The target was a PEP-CTERM sorting domain-containing protein from cyanobacteria of the order Oscillatoriales.

Target sequence: MFSKLSVNLLLTSAFALAGTAANALTLNGSEGSWSHPIGGSFIEYQTIGEENQIRWGDPVIPGAKSGLGFTGVDGTDLELENVFQIGMLRHFNNVIYGNTAASAVNLALSLDFAEFGLKTFDFNLEIDETPNNGNCMYYSVSSDCSDKISFPITFSPESFEIDGVSYTLSLVGFSYGAGQDILSDFISQEHQISEALLFGKITAVENLTAISTQPEKKVPEPQTIGGFLALGLILTNRFLKRDSLK

The site combined strand edges with exposed loops. The starting design was a 68-residue minibinder.

Starting sequence: MQLARENEDELLLVVKASDLDYDFDEDMVDSFVDQLRAQYPRFNAYELVKFSVNEGNGIYLYRFLRKK

Backbone model:
């Protein structure tokens, strides 16, 4: 008589365990490291508390360089394909002399998974100034001008496998606080420091074998140079090729 | 090379320069896409709409949009 009751309890337990174990990951913590700035003068790297920083520029106020800071998160659980916080990004928007601002930098995001160890994902971060008042022509990075911070490539070229499926870190976007919308760009206001939470997900990708044969360089055909590429029916098909003609 | 689907109409191909046995030039983009289509025929359904280079970390991005 007791064997029939035992079978029902086992089936219930099996469903609960299988559902939970299939998608869960344990993130022990995250860290961001800066490298390979494009542009910028007087580059400095520093760590203050748990924040890794890159600083740049010739500041108008001594010691007030511009830059970026990244602070990772402490341990948390996450699920594959679900959005989670990677960390916090800070932008130090100080007044610096023109031509001393960085325009791009590499951010290496290191995630420590209990199940898979340390995984590092590289992203290019771009800092783009948006003119606000026309006075920005004296300084390339001015406290009077809002900056746009973005990741032009939101998927990492690095991947790892879980049960034969390849995964990477993809960037979902920025949030200015708990309960606020996630945005694709970080618009840094004209404050000395702006903050945004960075969100991503561990997502499936397909790895393709690299093209190992060197492609031939193409020369423009005489008739493909000029106005024929401006036809509306093929503009999207030819727009990039026209710009690539150099 | 990593292929990601941004949405039902768009593909992103991410290529590390270090995975290539040659120095890439923007003049090679059209021939690269031709070779890509020969090796992966699914790309025949898509047009290249943007090519981007990150010189700092050696990453190339190919953005494809589904043909009409």
């Amino acid at each position: 008589m007791f064997s029939k009751l035992s079978v029902n309890l086992l089936l219930t337990s099996a469903f609960a365990l299988a559902g939970t174990a299939a998608n869960a990951l344990t993130l022990n913590g995250s860290e961001g490291s800066w490298s390979h700035p494009i542009g910028g003068s007087f580059i400095e790297y520093q760590t203050i508390g748990e924040e890794n920083q890159i600083r740049w520029g010739d500041p108008v106020i001594p010691g007030a360089k511009s830059g970026l800071g990244f602070t990772g998160v402490d341990g948390t659980d996450l699920e594959l394909e679900n959005v989670f916080q990677i960390g916090m990004l800070r932008h130090f928007n100080n007044v610096i002399y023109g031509n001393t601002a960085a325009s791009a930098v590499n951010l290496a995001l290191s995630l420590d998974f209990a199940e898979f160890g340390l995984k590092t994902f590289d992203f290019n971060l771009e800092i783009d100034e948006t003119p606000n008042n026309g006075n920005c022509m004296y300084y390339s990075v001015s406290s009077d001008c809002s900056d746009k911070i973005s990741f032009p490539i939101t998927f990492s070229p690095e991947s790892f496998e879980i049960d034969g499926v390849s995964y990477t870190l993809s960037l979902v976007g920025f949030s200015y606080g708990a309960g606020q919308d996630i945005l694709s760009d970080f618009i840094s206001q004209e404050h000395q420091i702006s903050e945004a939470l960075l969100f991503g997900k561990i997502t499936a990708v397909e790895n393709l074998t690299a093209i190992s044969t060197q492609p031939e360089k193409k020369v423009p055909e005489p008739q493909t140079i000029g106005g024929f590429l401006a036809l509306g029916l093929i503009l999207t098909n030819r727009f990039l090729k026209r710009d690539s003609l150099k | 090379m990593q292929l990601a689907r941004e949405n039902e109409d768009e593909l992103l191909l991410v290529v590390k320069a270090s995975d290539l046995d040659y120095d890439f030039d923007e003049d090679m983009v059209d021939s690269f896409v031709d070779q890509l289509r020969a090796q992966y025929p699914r790309f025949n359904a898509y047009e290249l709409v943007k090519f981007s280079v990150n010189e700092g970390n050696g990453i190339y991005l190919y953005r494809f949009l589904r043909k009409k």

The binder's first strand paired with the target's E206 and L208 through backbone hydrogen bonds. Its sheet covered the target loop carrying I153, F155 and P157 and reached toward the target strands bearing N106 and N124. Its first helix and the preceding loop lay along the target segment from I211 to K218. All structures and binding outcomes here were computed, and none was measured.

## Trial 1: Three acidic residues

E26K and D34E in the binder's first helix, together with E47L in its third strand, sharply lowered predicted affinity relative to the starting design. None of the original side chains had touched the target consistently, and the variant could not be placed with confidence. The net charge became more positive, which may have been unwelcome beside the target's K217 and K218, but the contacts did not explain the loss.

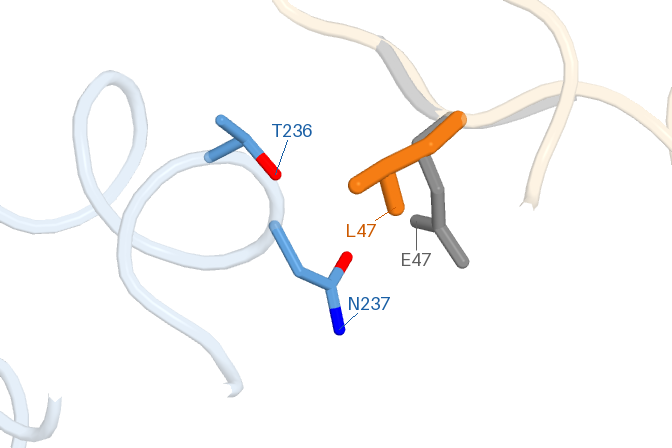
E47L overlaid on the earlier pose near the target's T236 and N237, with the old side chain gray, the new one orange and target residues blue. Each close-up shows one of several predicted models, with close polar atoms joined by dashes; the description keeps to bonds found in a majority of the models.

## Trial 2: The loop tyrosine

With Y22I, in the loop before the first helix, predicted affinity fell steeply. The tyrosine had hydrogen-bonded to the backbone of the target's I211 and lain against T213, Q214 and P215. No reliable binding mode emerged for isoleucine, which probably lacked the reach and flat surface to cover that stretch.

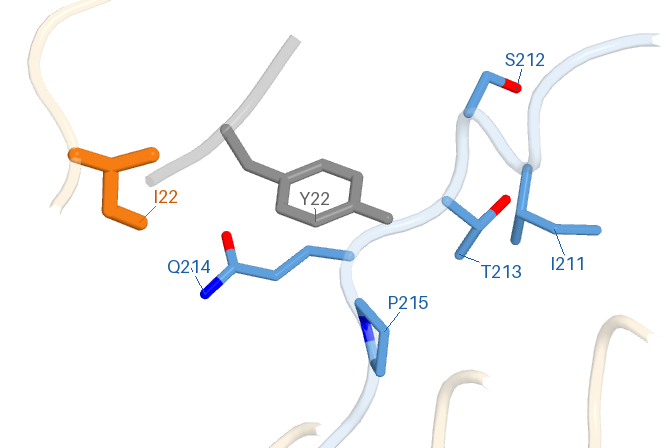
Y22I overlaid on the earlier pose beside target residues I211 to P215.

## Trial 3: A helix and two loops

D27P in the first helix and the loop changes Y40W and N57Y brought a large fall in predicted affinity. The binder's D27 had formed a backbone hydrogen bond with the target's K218, Y40 had engaged L208 and the T209 backbone, and N57 had hydrogen-bonded to N106. The new complex was uncertain. Proline removes a backbone donor and the larger rings need room, so any of the three could have been responsible.

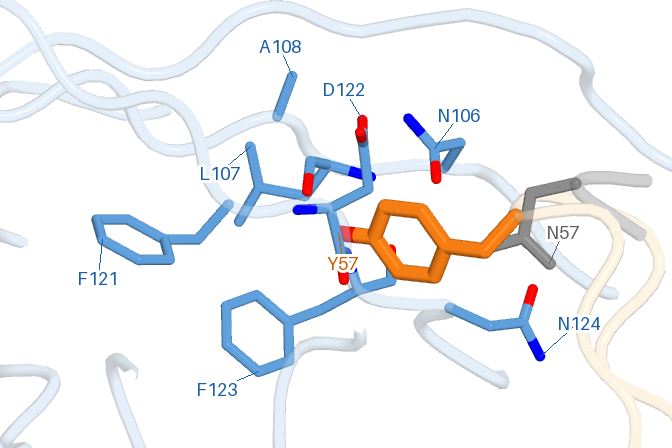
N57Y overlaid on the earlier pose near the target's N106, D122 and N124.

## Trial 4: An amide in the third strand

Predicted affinity rose with N54D, and this variant became the running best. The asparagine had rested against the target's N124, whereas the aspartate contacted I153. Elsewhere, the binder's Q35 gained a hydrogen bond to the target's T213 backbone. A carboxylate is no natural partner for isoleucine, so the benefit may have come from a small adjustment across the interface.

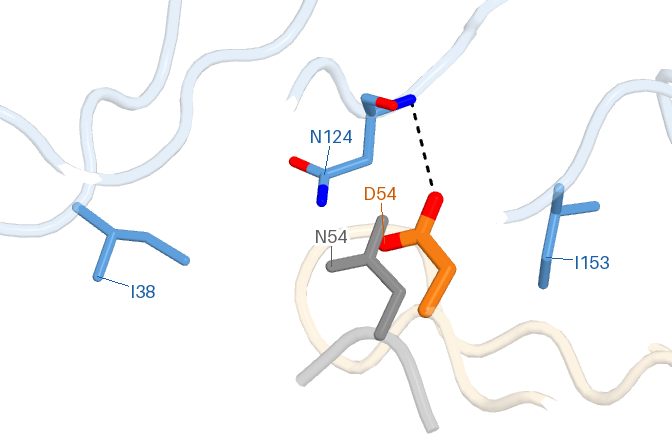
N54D with the target's I38, N124 and I153.

## Trial 5: The loop glycine

G56I, in the turn after the third strand, sent predicted affinity far below that of the running best. The glycine had made no lasting target contact, and the variant's position was unresolved. A branched side chain restricts a turn and needs space, which this version of the binder may not have offered.

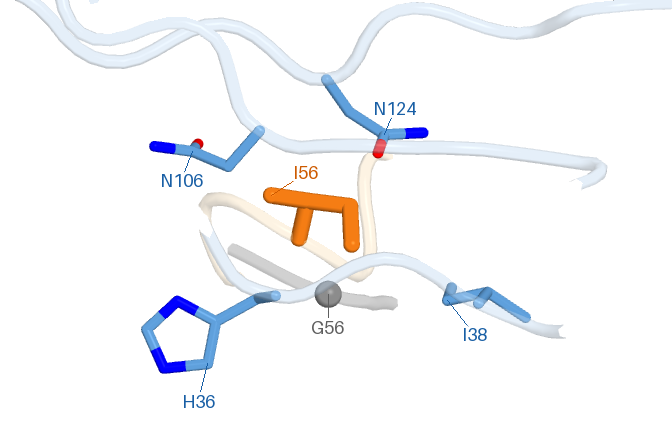
G56I overlaid on the earlier pose among the target's H36, I38, N106 and N124.

## Trial 6: A glutamate in the first strand

E6L left predicted affinity essentially unchanged and was not kept. Where the glutamate had made no regular contact, leucine settled against the target's F155, a reasonable hydrophobic pairing. However, the binder's Q2 lost a hydrogen bond to the target's S159, and the two effects may have cancelled.

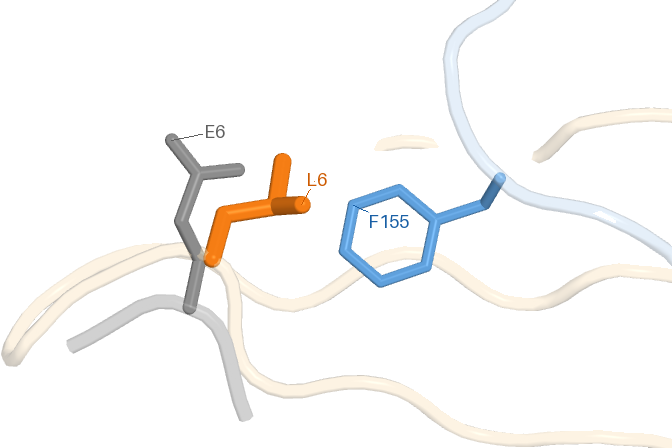
E6L beside the target's F155.

## Trial 7: Both helices

Combining M28L and F32D in the first helix with R42A in the second cut predicted affinity heavily. The binder's M28 had contacted the target's Q214, P215 and K217, F32 had covered I211 and P215, and R42 had formed a salt bridge with E206. The variant had no dependable placement. Putting a charge against a nonpolar patch looked costly, as did removing the salt bridge, but their effects could not be separated.

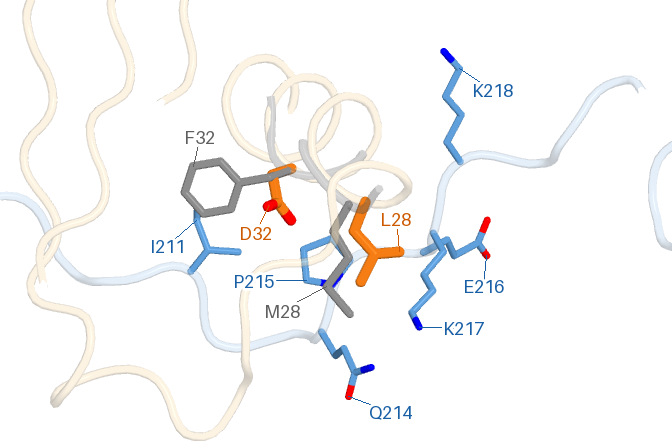
F32D and M28L overlaid on the earlier pose beside the target's I211 and Q214 to K218.

## Trial 8: The second-helix arginine

Predicted affinity dropped a long way with R42K. The arginine's salt bridge to the target's E206 gave way to an ill-defined complex, even though lysine kept the positive charge. This suggested that the reach and hydrogen-bonding geometry of the guanidinium group mattered too.

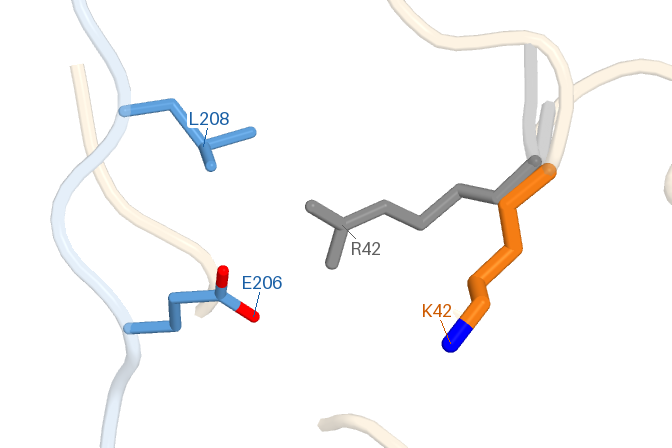
R42K overlaid on the earlier pose near the target's E206 and L208.

## Trial 9: The end of the first helix

Q39L produced a steep decline in predicted affinity. The glutamine had leaned on the target's I211, a partner that leucine might seem to suit, yet no convincing arrangement was found. The contact alone did not explain this, although a polar tip may have been useful so near the target's backbone.

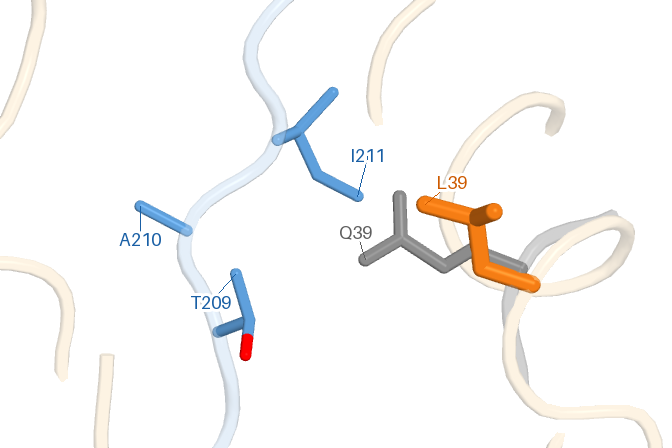
Q39L overlaid on the earlier pose beside the target's T209, A210 and I211.

## Trial 10: A leucine in the second strand

After L13F, predicted affinity was much lower. The leucine had only grazed the target's L208, and the variant's binding mode was unclear. With so little direct contact at stake, the larger ring may have disturbed the binder's own packing beside the paired strands.

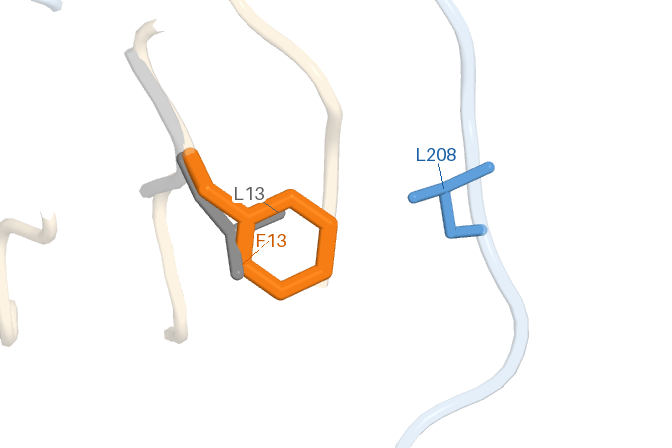
L13F overlaid on the earlier pose near the target's L208.

## Trial 11: A valine in the second strand

V14T caused a large fall in predicted affinity. The valine had sat against the target's P157, and the threonine variant could not be positioned reliably. The two side chains have nearly the same shape, so the likely cost was a hydroxyl facing the nonpolar proline ring.

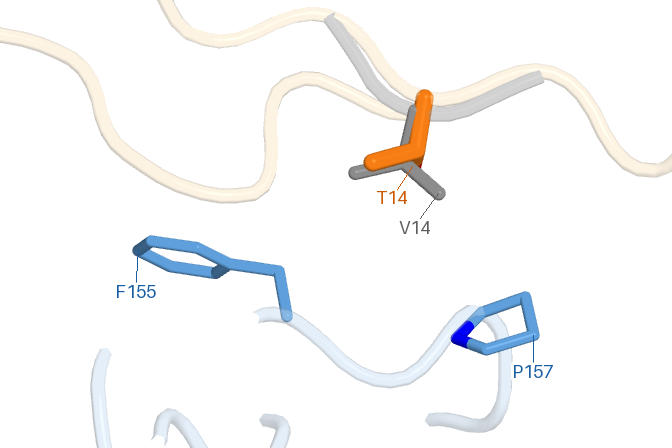
V14T overlaid on the earlier pose beside the target's F155 and P157.

## Trial 12: The sheet and the first helix

Predicted affinity fell far when V14A in the second strand accompanied D27E and F32D in the first helix. The original residues had met the target at P157, at K217 and K218, and at I211 and P215, respectively. The resulting complex was too uncertain to interpret. Weakening two hydrophobic patches at once was a plausible cause, though no change was isolated.

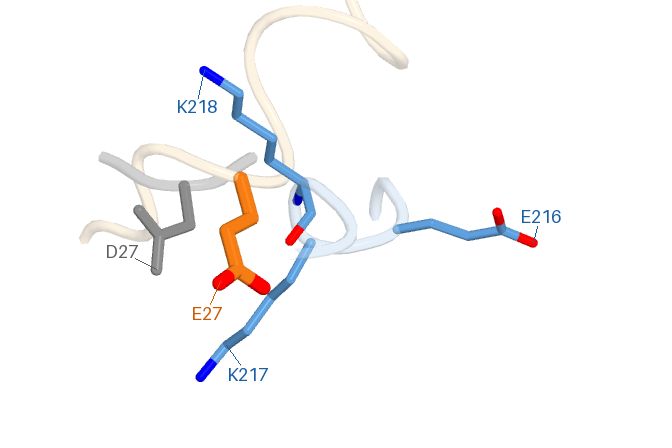
D27E overlaid on the earlier pose near the target's E216, K217 and K218.

## Trial 13: The second strand and second helix

L13W and K16Y in the strand, with R42N in the helix, greatly reduced predicted affinity. The binder's L13 had brushed the target's L208, K16 had contacted P157 and paired with E158, and R42 had paired with E206. No trustworthy placement remained. Neutral replacements could form neither salt bridge, and tryptophan added bulk where phenylalanine had already fared poorly.

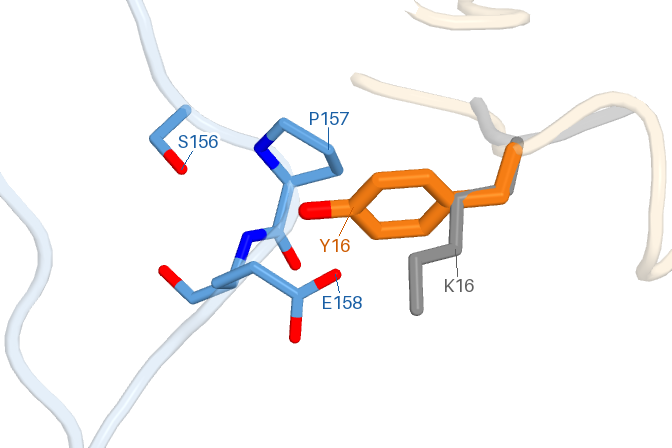
K16Y overlaid on the earlier pose beside the target's S156, P157 and E158.

## Trial 14: An alanine in the first strand

A4L took predicted affinity down sharply. The alanine's methyl group had touched the target's F155, and the leucine variant did not settle into a clear position. A larger side chain probably crowded this spot, right next to the backbone pairing between the chains.

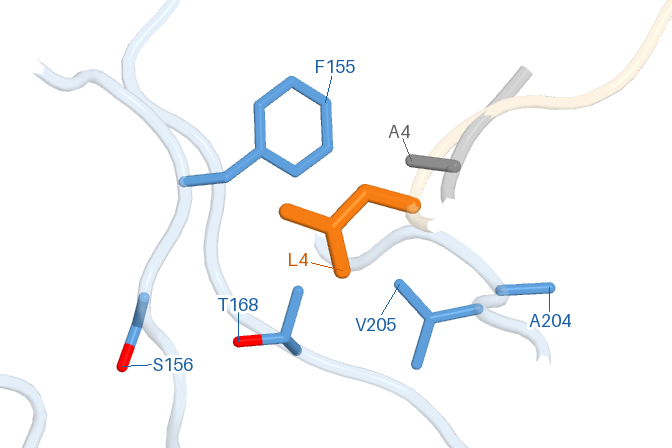
A4L overlaid on the earlier pose among the target's F155, S156, T168 and V205.

## Trial 15: Two strands and a loop

A large drop in predicted affinity followed L3F in the first strand, Y22F in the loop and D54G in the third strand. The binder's L3 had bonded backbone to backbone with the target's E206 and touched L208, Y22 had hydrogen-bonded to the I211 backbone, and D54 had contacted I153. The variant's placement was doubtful. Added bulk, a missing hydroxyl and a more flexible strand were all possible contributors.

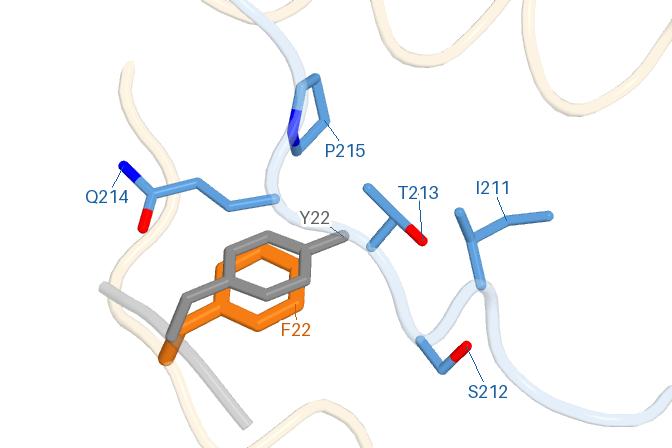
Y22F overlaid on the earlier pose along target residues I211 to P215.

## Trial 16: Serine in the third strand

With D54S, predicted affinity fell a great deal. The aspartate had touched the target's I153, but serine found no steady partner and the binder shifted. Its Q2 lost contact with the target's V205, and its Q35 lost the hydrogen bond to the T213 backbone. Serine may have been too short to brace this end of the sheet.

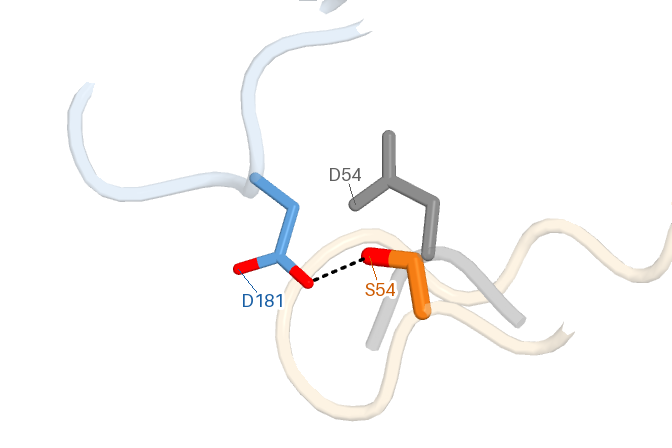
D54S near the target's D181, with the old binder laid onto the new pose.

## Trial 17: The third and fourth strands

K50E in the third strand, G56I in the turn and L61Y in the fourth strand together raised predicted affinity. This variant, which retained D54, became the running best. The new isoleucine contacted the target's I38, V105, N106 and N124, where glycine had engaged nothing. The binder's Y61 touched the target's I153 as leucine had, and position 50 still lacked a steady partner. Hydrogen bonds from the binder's Q2 to S159 and from Y22 to the I211 backbone were lost.

G56I alone had fared badly, so its new contacts could not take sole credit. One or both accompanying changes apparently allowed the isoleucine to be accommodated.

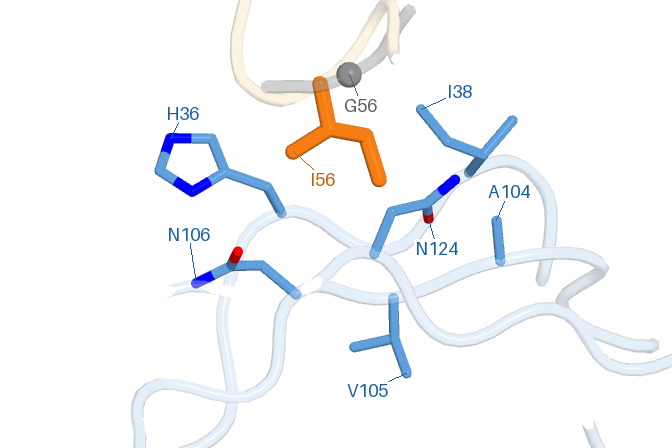
G56I among the target's H36, I38, V105, N106 and N124.

## Trial 18: Arginine in the third strand

D54R raised predicted affinity above that of the running best and was kept. The aspartate had rested against the target's N124 and I153. Arginine reached instead to D122, forming a salt bridge, and hydrogen-bonded to N106. Its length and positive charge plausibly suited this polar, acidic patch.

The binder also shifted. Its L12 gained contact with the target's I153, Y22 recovered its hydrogen bond to the I211 backbone, and Q39 gained one to the T209 backbone. In exchange, Q2 lost its packing against P157, K16 its salt bridge with E158, and Q35 its bond to T213.

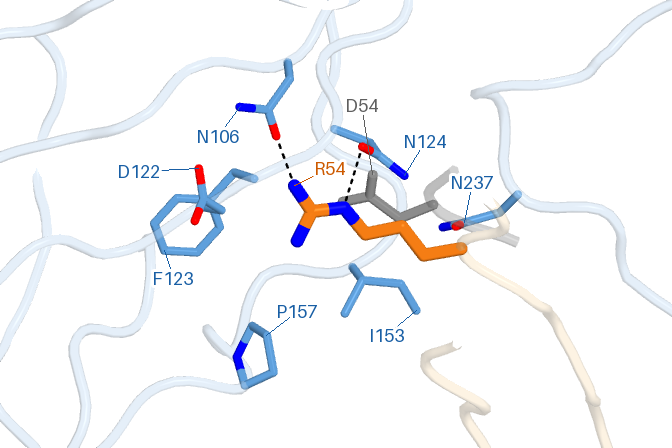
D54R with the target's N106, D122, N124 and I153.

## What the predictions favored

The best design overall came from trial 18 and carried K50E, N54R, G56I and L61Y. Its interface was modelled with confidence, and its predicted affinity was far above the start. In this pose, the binder's E50 touched the target's F239, I56 lay against H36, and D34 formed a salt bridge with K218.

Final sequence: MQLARENEDELLLVVKASDLDYDFDEDMVDSFVDQLRAQYPRFNAYELVEFSVREINGIYYYRFLRKK

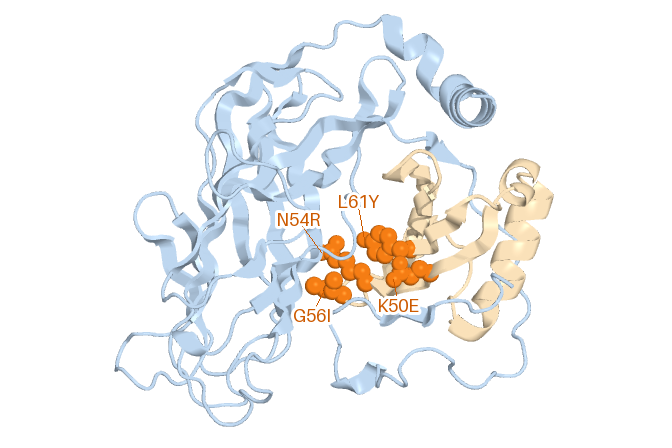
The final complex, with the target pale blue, the binder pale orange and side chains that differ from the start shown as orange spheres.

The predictions favored a binder that paired its M1 and L3 with the target's L208 and E206 and covered the target's I153, F155 and P157 with closely fitting side chains: a small A4, nonpolar L12 and V14, and Y61. Along the target's I211 to K218, they favored keeping the binder's Y22 and Q39 for packing and backbone hydrogen bonds. The hydrophobic M28 and F32 and the acidic residues facing the target's lysines also belonged to this surface, though they were never changed singly.

Arginine was preferred at binder position 42, opposite the target's E206, and in the final background at 54, opposite D122 and N106. Isoleucine at 56 was favored only in company with E50 and Y61. The changes to avoid were extra bulk at binder positions 4 and 13, a hydroxyl at 14, aliphatic replacements at 22 and 39, lysine at 42 and a very short side chain at 54.